User: My target is 5-hydroxyisourate hydrolase from the immigrans group: MNTRKLSTHVLETSTGKAAPNIKVTVYRLDEIQEWKAIRPGQTNADGRCLLLDHGEFPNGIYKLTFHVGAYFAAKNQTTLYPAIDIIAECNENQNYHIPLLLSPYGYTTYRGT

My starting binder is a nanobody: QVQLQESGGGLVQAGGSLRLSCAASGNISSFVVVGWYRQAPGKERELVASILIGDITVYADSVKGRFTISRDNAKNTVYLQMNSLKPEDTAVYYCAAIGYDRDPGSLGDPSNYRYWGQGTQVTVSS

The two are predicted to dock like this:
Amino acid sequence: MNTRKLSTHVLETSTGKAAPNIKVTVYRLDEIQEWKAIRPGQTNADGRCLLLDHGEFPNGIYKLTFHVGAYFAAKNQTTLYPAIDIIAECNENQNYHIPLLLSPYGYTTYRGT
Amino acid sequence: QVQLQESGGGLVQAGGSLRLSCAASGNISSFVVVGWYRQAPGKERELVASILIGDITVYADSVKGRFTISRDNAKNTVYLQMNSLKPEDTAVYYCAAIGYDRDPGSLGDPSNYRYWGQGTQVTVSS
């Protein structure tokens, strides 16, 4: 039984605060090399989002699309990024936690545990 | 387990400078956040400065332009350079860290930090 999860967290580094209400769309690369959308997600008040849970998370290459342009637009802020894509290969039998440290003109991502 | 040890506190006249050091028993680069909090008598701990992975820095408004946080991975140490000190900066200063096993949440919330030093006293006389 696959019990692993795919999750993220967004911290807005310009304010030092978690970033709520960011839409995150998850895609999986199919056999013909096309991205297939799995489902939308959204960061909660703490900036966290559970994207895929057990039984929903087969091995493969995934793309997480963070729709950060709308987030900054709602705050009347200009950003370089309409969206940020993070592509990850998720073939280990363990959780994948892929946070985003976000500012209007820069970002960093890493793998948490 | 990981331990954090502060040093560099002391007594200084207003307008003076101090440099605090936070040495980690483990690898300091294995933390997502290393930060400095301070607590004056009768007050809650408050965020002073943080350094995140990618050398992203965040400062409290009260210290911007006066304090600088930095990291030296070779010495396994995070520094807080404090310039133009004011009596209002008098507090116990704590080093704190968040590892990869916990999300930072909001950096100003001390409940998000798993690792804490013992604190070092900074006293700024008028």
């Amino acid at each position: 039984m696959n019990t692993r999860k795919l999750s993220t967290h967004v911290l807005e580094t310009s304010t030092g605060k978690a970033a709520p209400n960011i839409k995150v769309t998850v895609y999986r690369l199919d056999e013909i090399q096309e991205w297939k959308a799995i489902r939308p997600g959204q960061t909660n008040a703490d900036g966290r989002c559970l994207l895929l849970d057990h039984g929903e998370f087969p091995n493969g290459i995934y793309k997480l699309t963070f729709h950060v342009g709308a987030y900054f637009a709602a705050k009347n802020q200009t950003t370089l990024y309409p969206a940020i894509d993070i592509i990850a290969e998720c073939n280990e039998n363990q959780n994948y936690h892929i946070p985003l440290l976000l500012s209007p003109y820069g970002y960093t991502t890493y793998r948490g545990t | 387990q990981v331990q954090l040890q502060e040093s560099g506190g002391g007594l200084v006249q207003a307008g003076g400078s101090l440099r605090l050091s936070c040495a980690a028993s483990g690898n300091i680069s294995s933390f997502v956040v290393v930060g400095w909090y301070r607590q004056a008598p009768g007050k809650e701990r408050e965020l002073v400065a943080s350094i995140l992975i990618g050398d992203i820095t965040v400062y409290a408004d009260s210290v911007k332009g006066r304090f600088t946080i930095s990291r030296d991975n070779a010495k396994n140490t995070v520094y807080l350079q404090m310039n133009s000190l004011k009596p209002e900066d008098t507090a116990v200063y704590y080093c704190a860290a968040i590892g990869y096993d916990r999300d930072p949440g909001s950096l100003g919330d001390p409940s998000n930090y798993r690792y804490w030093g013992q604190g070092t006293q900074v006293t700024v006389s008028s």

How does it sit on the target?

Reply: The predictions give it no reliable position. Every structure and binding effect here comes from computation rather than experiment. Residues are numbered sequentially along each chain, not by an antibody scheme.

User: What if the binder changes valine 32 to isoleucine, glycine 54 to lysine and glycine 105 to arginine?

Reply: That is expected to hurt. The mutations span all three binding loops, CDR1, CDR2 and CDR3, but neither design settles clearly enough for contacts to explain why.

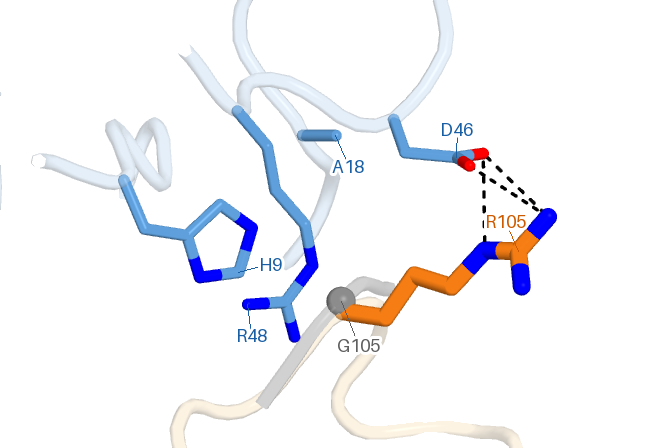
Glycine 105 to arginine near target His9, Ala18, Asp46 and Arg48, with old side chains gray, new ones orange and target residues blue. Here and below, any dashes link polar atoms that lie close in one sampled model; the text goes by what most predictions agree on, which may be fewer bonds.

User: And tyrosine 100 to glycine with asparagine 112 to glutamate?

Reply: This CDR3 pair is expected to make little difference. Placement stays uncertain, and the start remains the baseline.

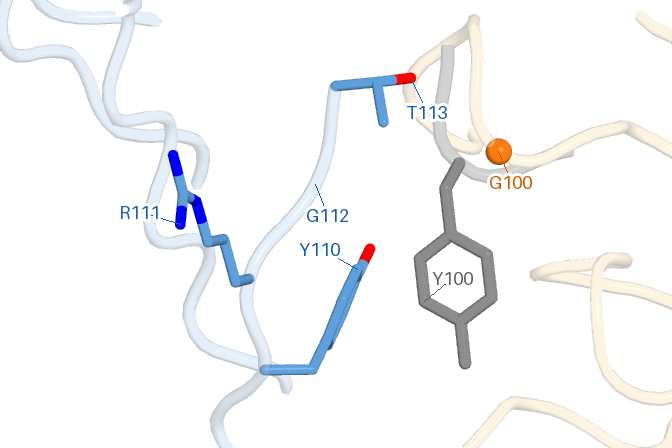
Tyrosine 100 to glycine, beside target Tyr110 through Thr113.

User: What about leucine 52 to methionine, tyrosine 100 to glutamine and aspartate 101 to leucine?

Reply: The variant is expected to hurt. CDR3 loses a ring and a charge, but there is no dependable interface to interpret.

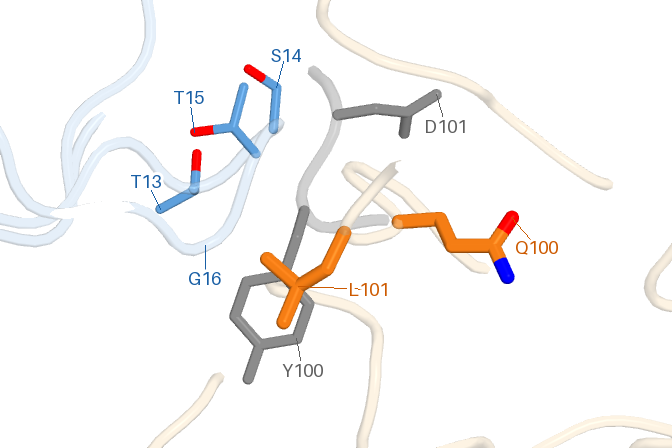
Tyrosine 100 to glutamine and aspartate 101 to leucine near target Thr13 through Gly16, the old binder overlaid on the new pose.

User: Leucine 52 to tyrosine with tyrosine 100 to tryptophan?

Reply: These are expected to hurt too. Bulkier aromatics in CDR2 and CDR3 leave the binder's position unresolved.

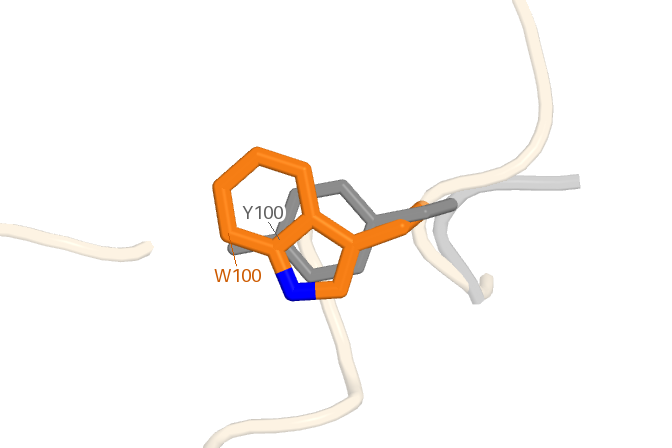
Tyrosine 100 to tryptophan, the old binder overlaid on the new pose, with no target residue near enough to draw.

User: How about leucine 52 to valine, aspartate 103 to leucine and glycine 105 to aspartate?

Reply: Together they are expected to hurt. A negative charge shifts along CDR3, with no trustworthy contacts to account for the result.

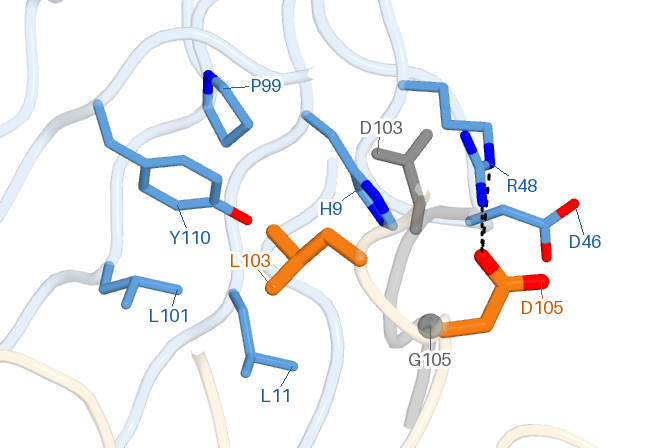
Aspartate 103 to leucine and glycine 105 to aspartate, near target His9, Leu11, Asp46 and Arg48.

User: Tyrosine 100 to glutamine with leucine 107 to histidine?

Reply: Making CDR3 more polar this way is expected to hurt. The binder still finds no definite site.

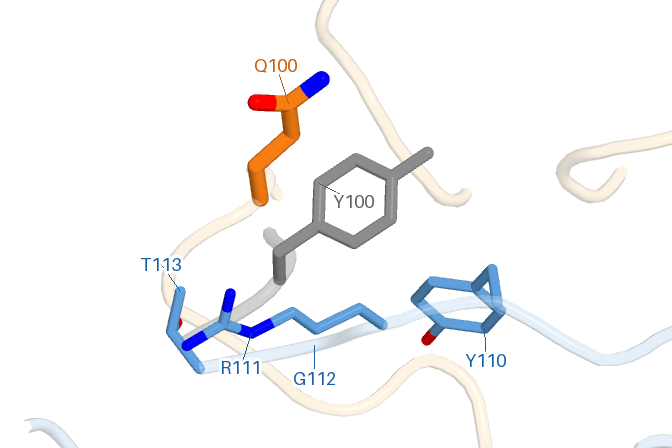
Tyrosine 100 to glutamine, beside target Tyr110 through Thr113.

User: What about valine 32 to isoleucine, glycine 105 to arginine and arginine 114 to glutamine?

Reply: This is expected to help greatly, and it becomes the baseline. The binder now has a defined position, with Ile32 against target Tyr110. Its Arg105 forms a backbone hydrogen bond with target Ala18 and a salt bridge with target Asp46, though it lies near the target's positive Arg48.

Binder Gln114 makes no lasting contact. Yet the same mutations at 32 and 105 are expected to hurt alongside Lys54 and the original Arg114, so these contacts alone don't explain the gain.

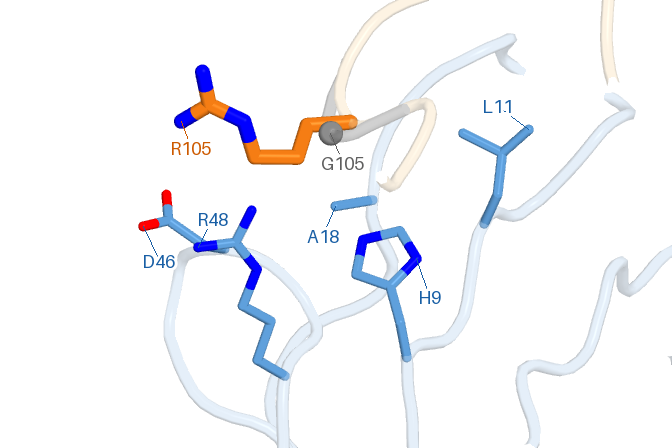
Glycine 105 to arginine, among target His9, Leu11, Ala18, Asp46 and Arg48.

User: From there, isoleucine 53 to valine?

Reply: It is expected to hurt badly. Binder Ile53 in CDR2 rests against target Tyr110, and with valine the placement becomes unreliable. Valine is just one carbon smaller, which suggests a close hydrophobic fit that needs isoleucine's reach.

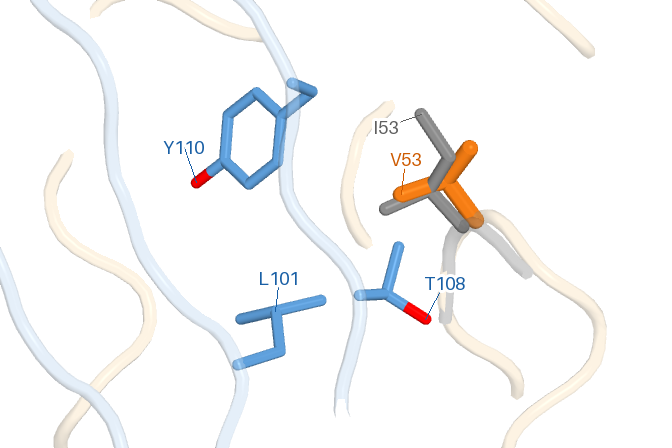
Isoleucine 53 to valine, overlaid on the earlier pose, near target Leu101, Thr108 and Tyr110.

User: And arginine 105 to tyrosine?

Reply: That is expected to help, so Tyr105 is carried forward. It keeps the backbone bond to target Ala18 while giving up the packing and salt bridge with target Asp46. Removing a positive charge beside target Arg48 plausibly outweighs those losses.

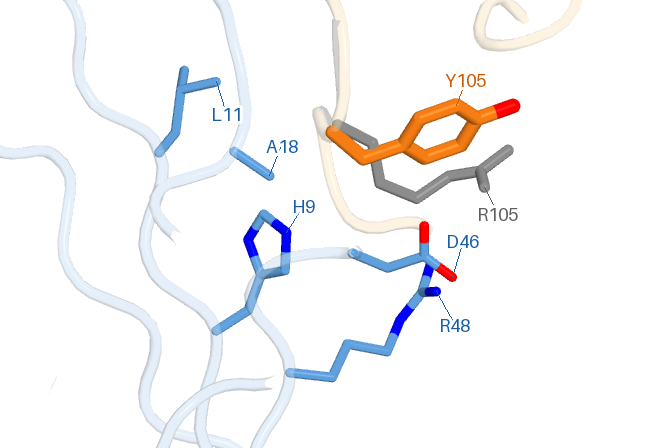
Arginine 105 to tyrosine, among target His9, Leu11, Ala18, Asp46 and Arg48.

User: Isoleucine 53 to histidine, aspartate 103 to tyrosine and serine 106 to glutamine?

Reply: The trio is expected to hurt severely, leaving no clear binding position. In the baseline, Ile53 nestles against target Leu101, Thr108 and Tyr110. Binder Asp103 lies against target His9, hydrogen-bonds to target His97 and forms a salt bridge with target Arg48, which tyrosine cannot do. Either loss could be costly, and Gln106 may contribute.

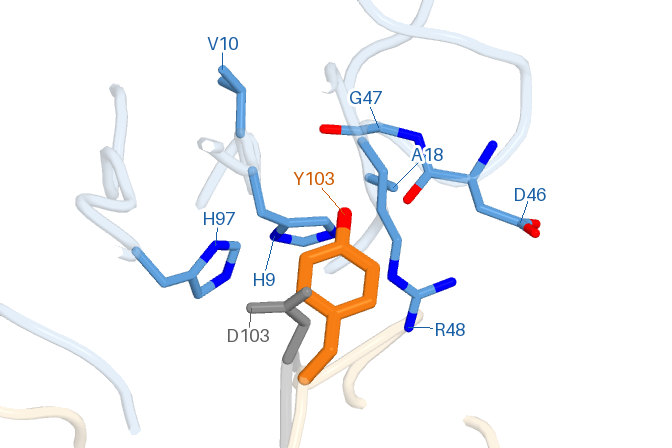
Aspartate 103 to tyrosine, overlaid on the earlier pose, near target His9, Arg48 and His97.

User: What of leucine 52 to aspartate, isoleucine 56 to asparagine and valine 58 to isoleucine?

Reply: These CDR2 mutations are expected to hurt greatly, and the placement turns uncertain. Binder Leu52 and Ile56 cover target Leu101; Ile56 also meets target Thr13, which binder Val58 only grazes. Polar replacements probably suit this greasy patch poorly.

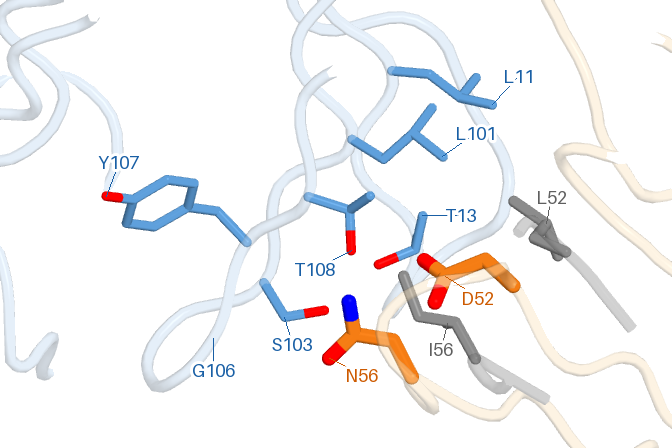
Isoleucine 56 to asparagine and leucine 52 to aspartate, near target Leu11, Thr13, Leu101 and Thr108.

User: Leucine 52 to tyrosine alone?

Reply: It too is expected to hurt badly. Binder Leu52 fits against target Leu101, whereas tyrosine leaves no convincing arrangement. The ring may simply be too large.

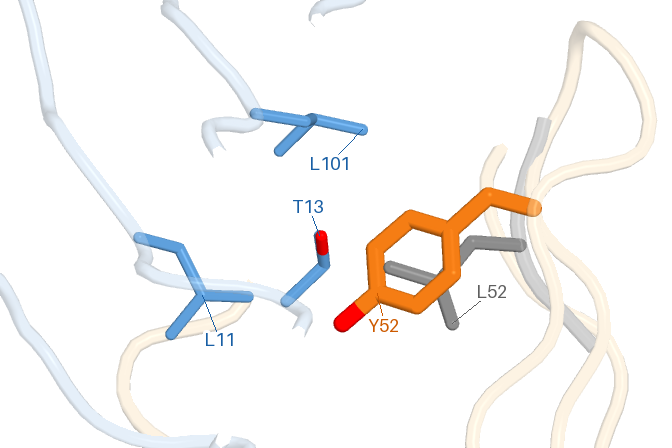
Leucine 52 to tyrosine, near target Leu11, Thr13 and Leu101.

User: Leucine 52 to asparagine, aspartate 101 to isoleucine and serine 106 to asparagine?

Reply: This variant is expected to hurt severely, and its position is unresolved. Binder Asp101 and Ser106 only skim the target in the baseline, so lost packing against target Leu101 is a tempting explanation, but no mutation is isolated.

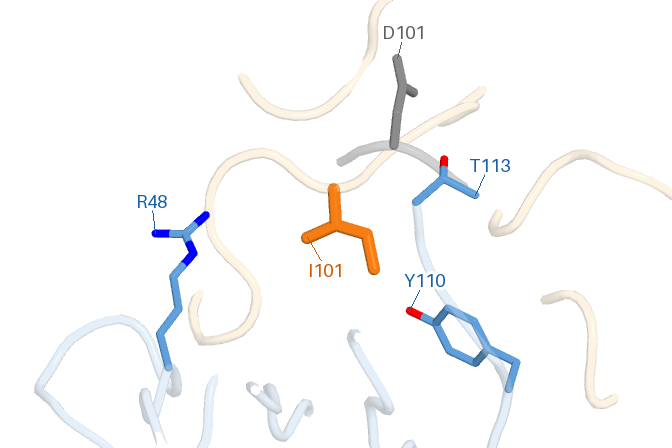
Aspartate 101 to isoleucine, overlaid on the earlier pose, near target Arg48, Tyr110 and Thr113.

User: How about isoleucine 53 to valine, tyrosine 100 to glutamine and aspartate 101 to glutamine?

Reply: They are expected to hurt greatly, with no dependable interface left. Binder Tyr100 ordinarily leans on target Tyr110 and shares a backbone hydrogen bond with target Thr113. Losing its ring may matter, though Val53 alone is enough for a large predicted loss.

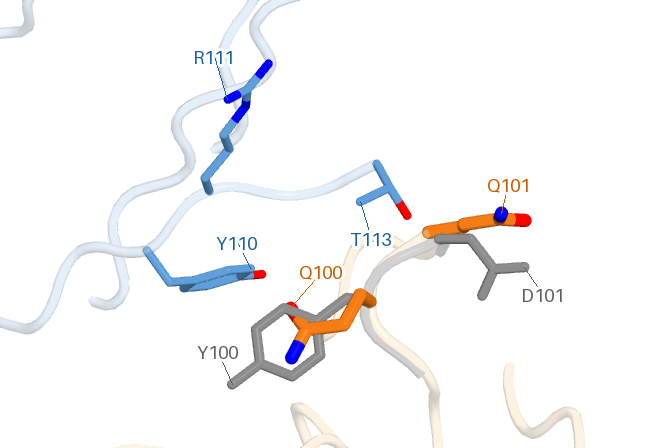
Tyrosine 100 and aspartate 101 each to glutamine, overlaid on the earlier pose, near target Tyr110, Arg111 and Thr113.

User: Serine 106 to arginine?

Reply: That is expected to hurt badly, unsettling the placement. Binder Ser106 brushes target Gly16 and Lys17, so arginine likely brings bulk and positive charge too near the lysine.

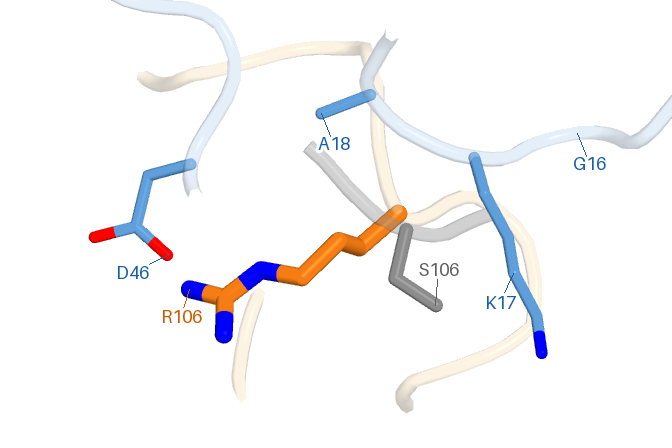
Serine 106 to arginine, overlaid on the earlier pose, near target Gly16, Lys17, Ala18 and Asp46.

User: Glycine 54 to lysine with serine 106 to aspartate?

Reply: The pair is expected to help, and both join the baseline. Binder Asp106 forms a salt bridge with target Lys17, and binder Lys54 rests against target Thr108, which glycine hardly reaches. Binder Leu107 loses its contact with target Leu11. Charge pairing fits the opposite outcome for Arg106, but the two mutations' shares can't be separated.

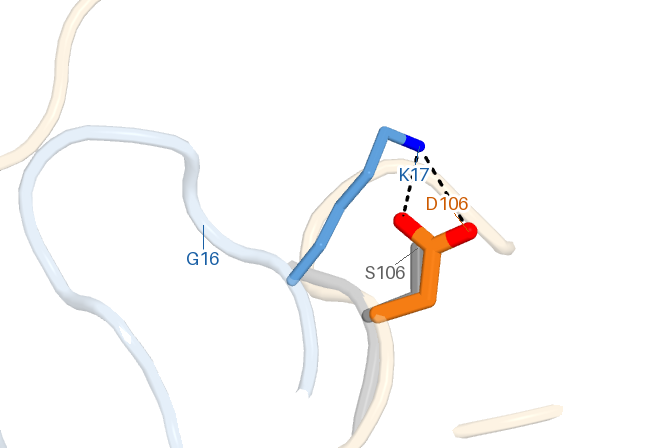
Serine 106 to aspartate, beside target Gly16 and Lys17.

User: Tyrosine 100 to asparagine with tyrosine 105 to phenylalanine?

Reply: This is expected to hurt. Both positions keep their backbone bonds, Asn100 adds a hydrogen bond to target Thr113, and binder Leu107 regains target Leu11. However, position 100 no longer lies against target Tyr110. That lost ring contact is a likely cause, though the missing hydroxyl at binder position 105 could contribute.

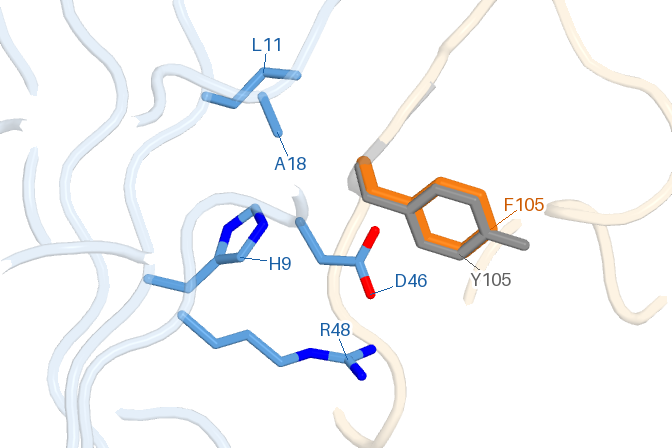
Tyrosine 105 to phenylalanine, among target His9, Leu11, Ala18, Asp46 and Arg48.

User: Aspartate 101 to isoleucine alone?

Reply: It is expected to hurt severely, leaving the binder's position in doubt. Asp101's faint contact with target Thr113 doesn't explain this. Perhaps aspartate supports the shape of CDR3.

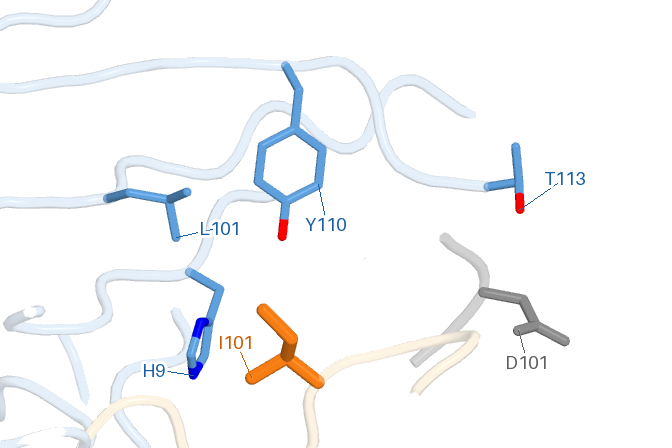
Aspartate 101 to isoleucine, overlaid on the earlier pose, near target His9, Leu101, Tyr110 and Thr113.

User: Isoleucine 32 to leucine, lysine 54 to asparagine and tyrosine 100 to phenylalanine?

Reply: The combination is expected to hurt. Binder Leu32 and Phe100 still meet target Tyr110, and there are new hydrogen bonds from binder Asn54 to target Thr108 and from binder Pro104's backbone to target His9. Binder Tyr105 also reaches target Asp46. But binder Ile53 loses target Leu101 and Thr108, and Pro104 loses target Leu11. The added contacts apparently don't repay that lost packing.

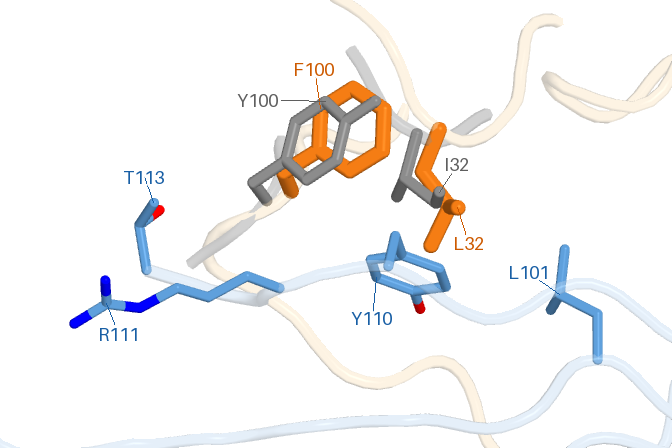
Tyrosine 100 to phenylalanine and isoleucine 32 to leucine, near target Leu101, Tyr110, Arg111 and Thr113.

User: Which design comes out best overall?

Reply: The predictions favor this one: QVQLQESGGGLVQAGGSLRLSCAASGNISSFIVVGWYRQAPGKERELVASILIKDITVYADSVKGRFTISRDNAKNTVYLQMNSLKPEDTAVYYCAAIGYDRDPYDLGDPSNYQYWGQGTQVTVSS

It differs from the start by Ile32, Lys54, Tyr105, Asp106 and Gln114. Together these are expected to help greatly, and the modelled interface is well defined.

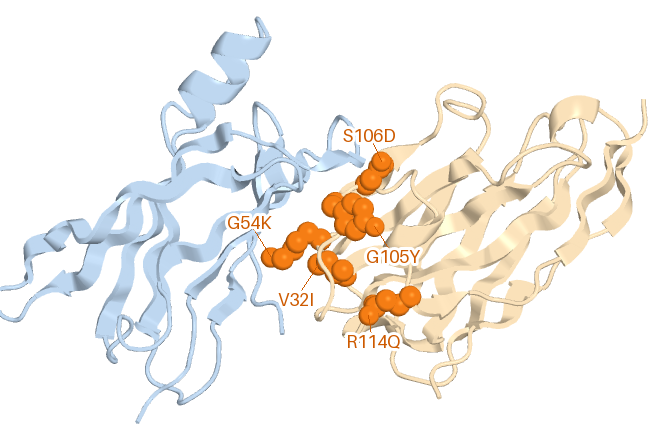
The final complex, with the target pale blue, the binder pale orange and side chains that differ from the start as orange spheres.

User: So what does this target want from a binder?

Reply: The predictions favor snug, mostly hydrophobic packing over target Leu101, Thr108 and Tyr110. The binder supplies this through aliphatic Ile32, Leu52 and Ile53, the long Lys54 side chain and the Tyr100 ring, while its Ile56 covers target Thr13.

In CDR3, they favor acids facing the target's bases: binder Asp103 with target Arg48, and binder Asp106 with target Lys17. Neutral tyrosine is preferred to arginine at binder position 105, and binder Pro104 sits against target Leu11. Backbone hydrogen bonds tie binder positions 100, 105 and 107 to target Thr113, Ala18 and Gly16, respectively.

On the binder, the predictions argue against shortening Ile53, putting a large ring or polar group at 52, placing arginine at 106, or making Asp101 hydrophobic despite its slight contact. They also suggest caution about trading close packing for extra hydrogen bonds.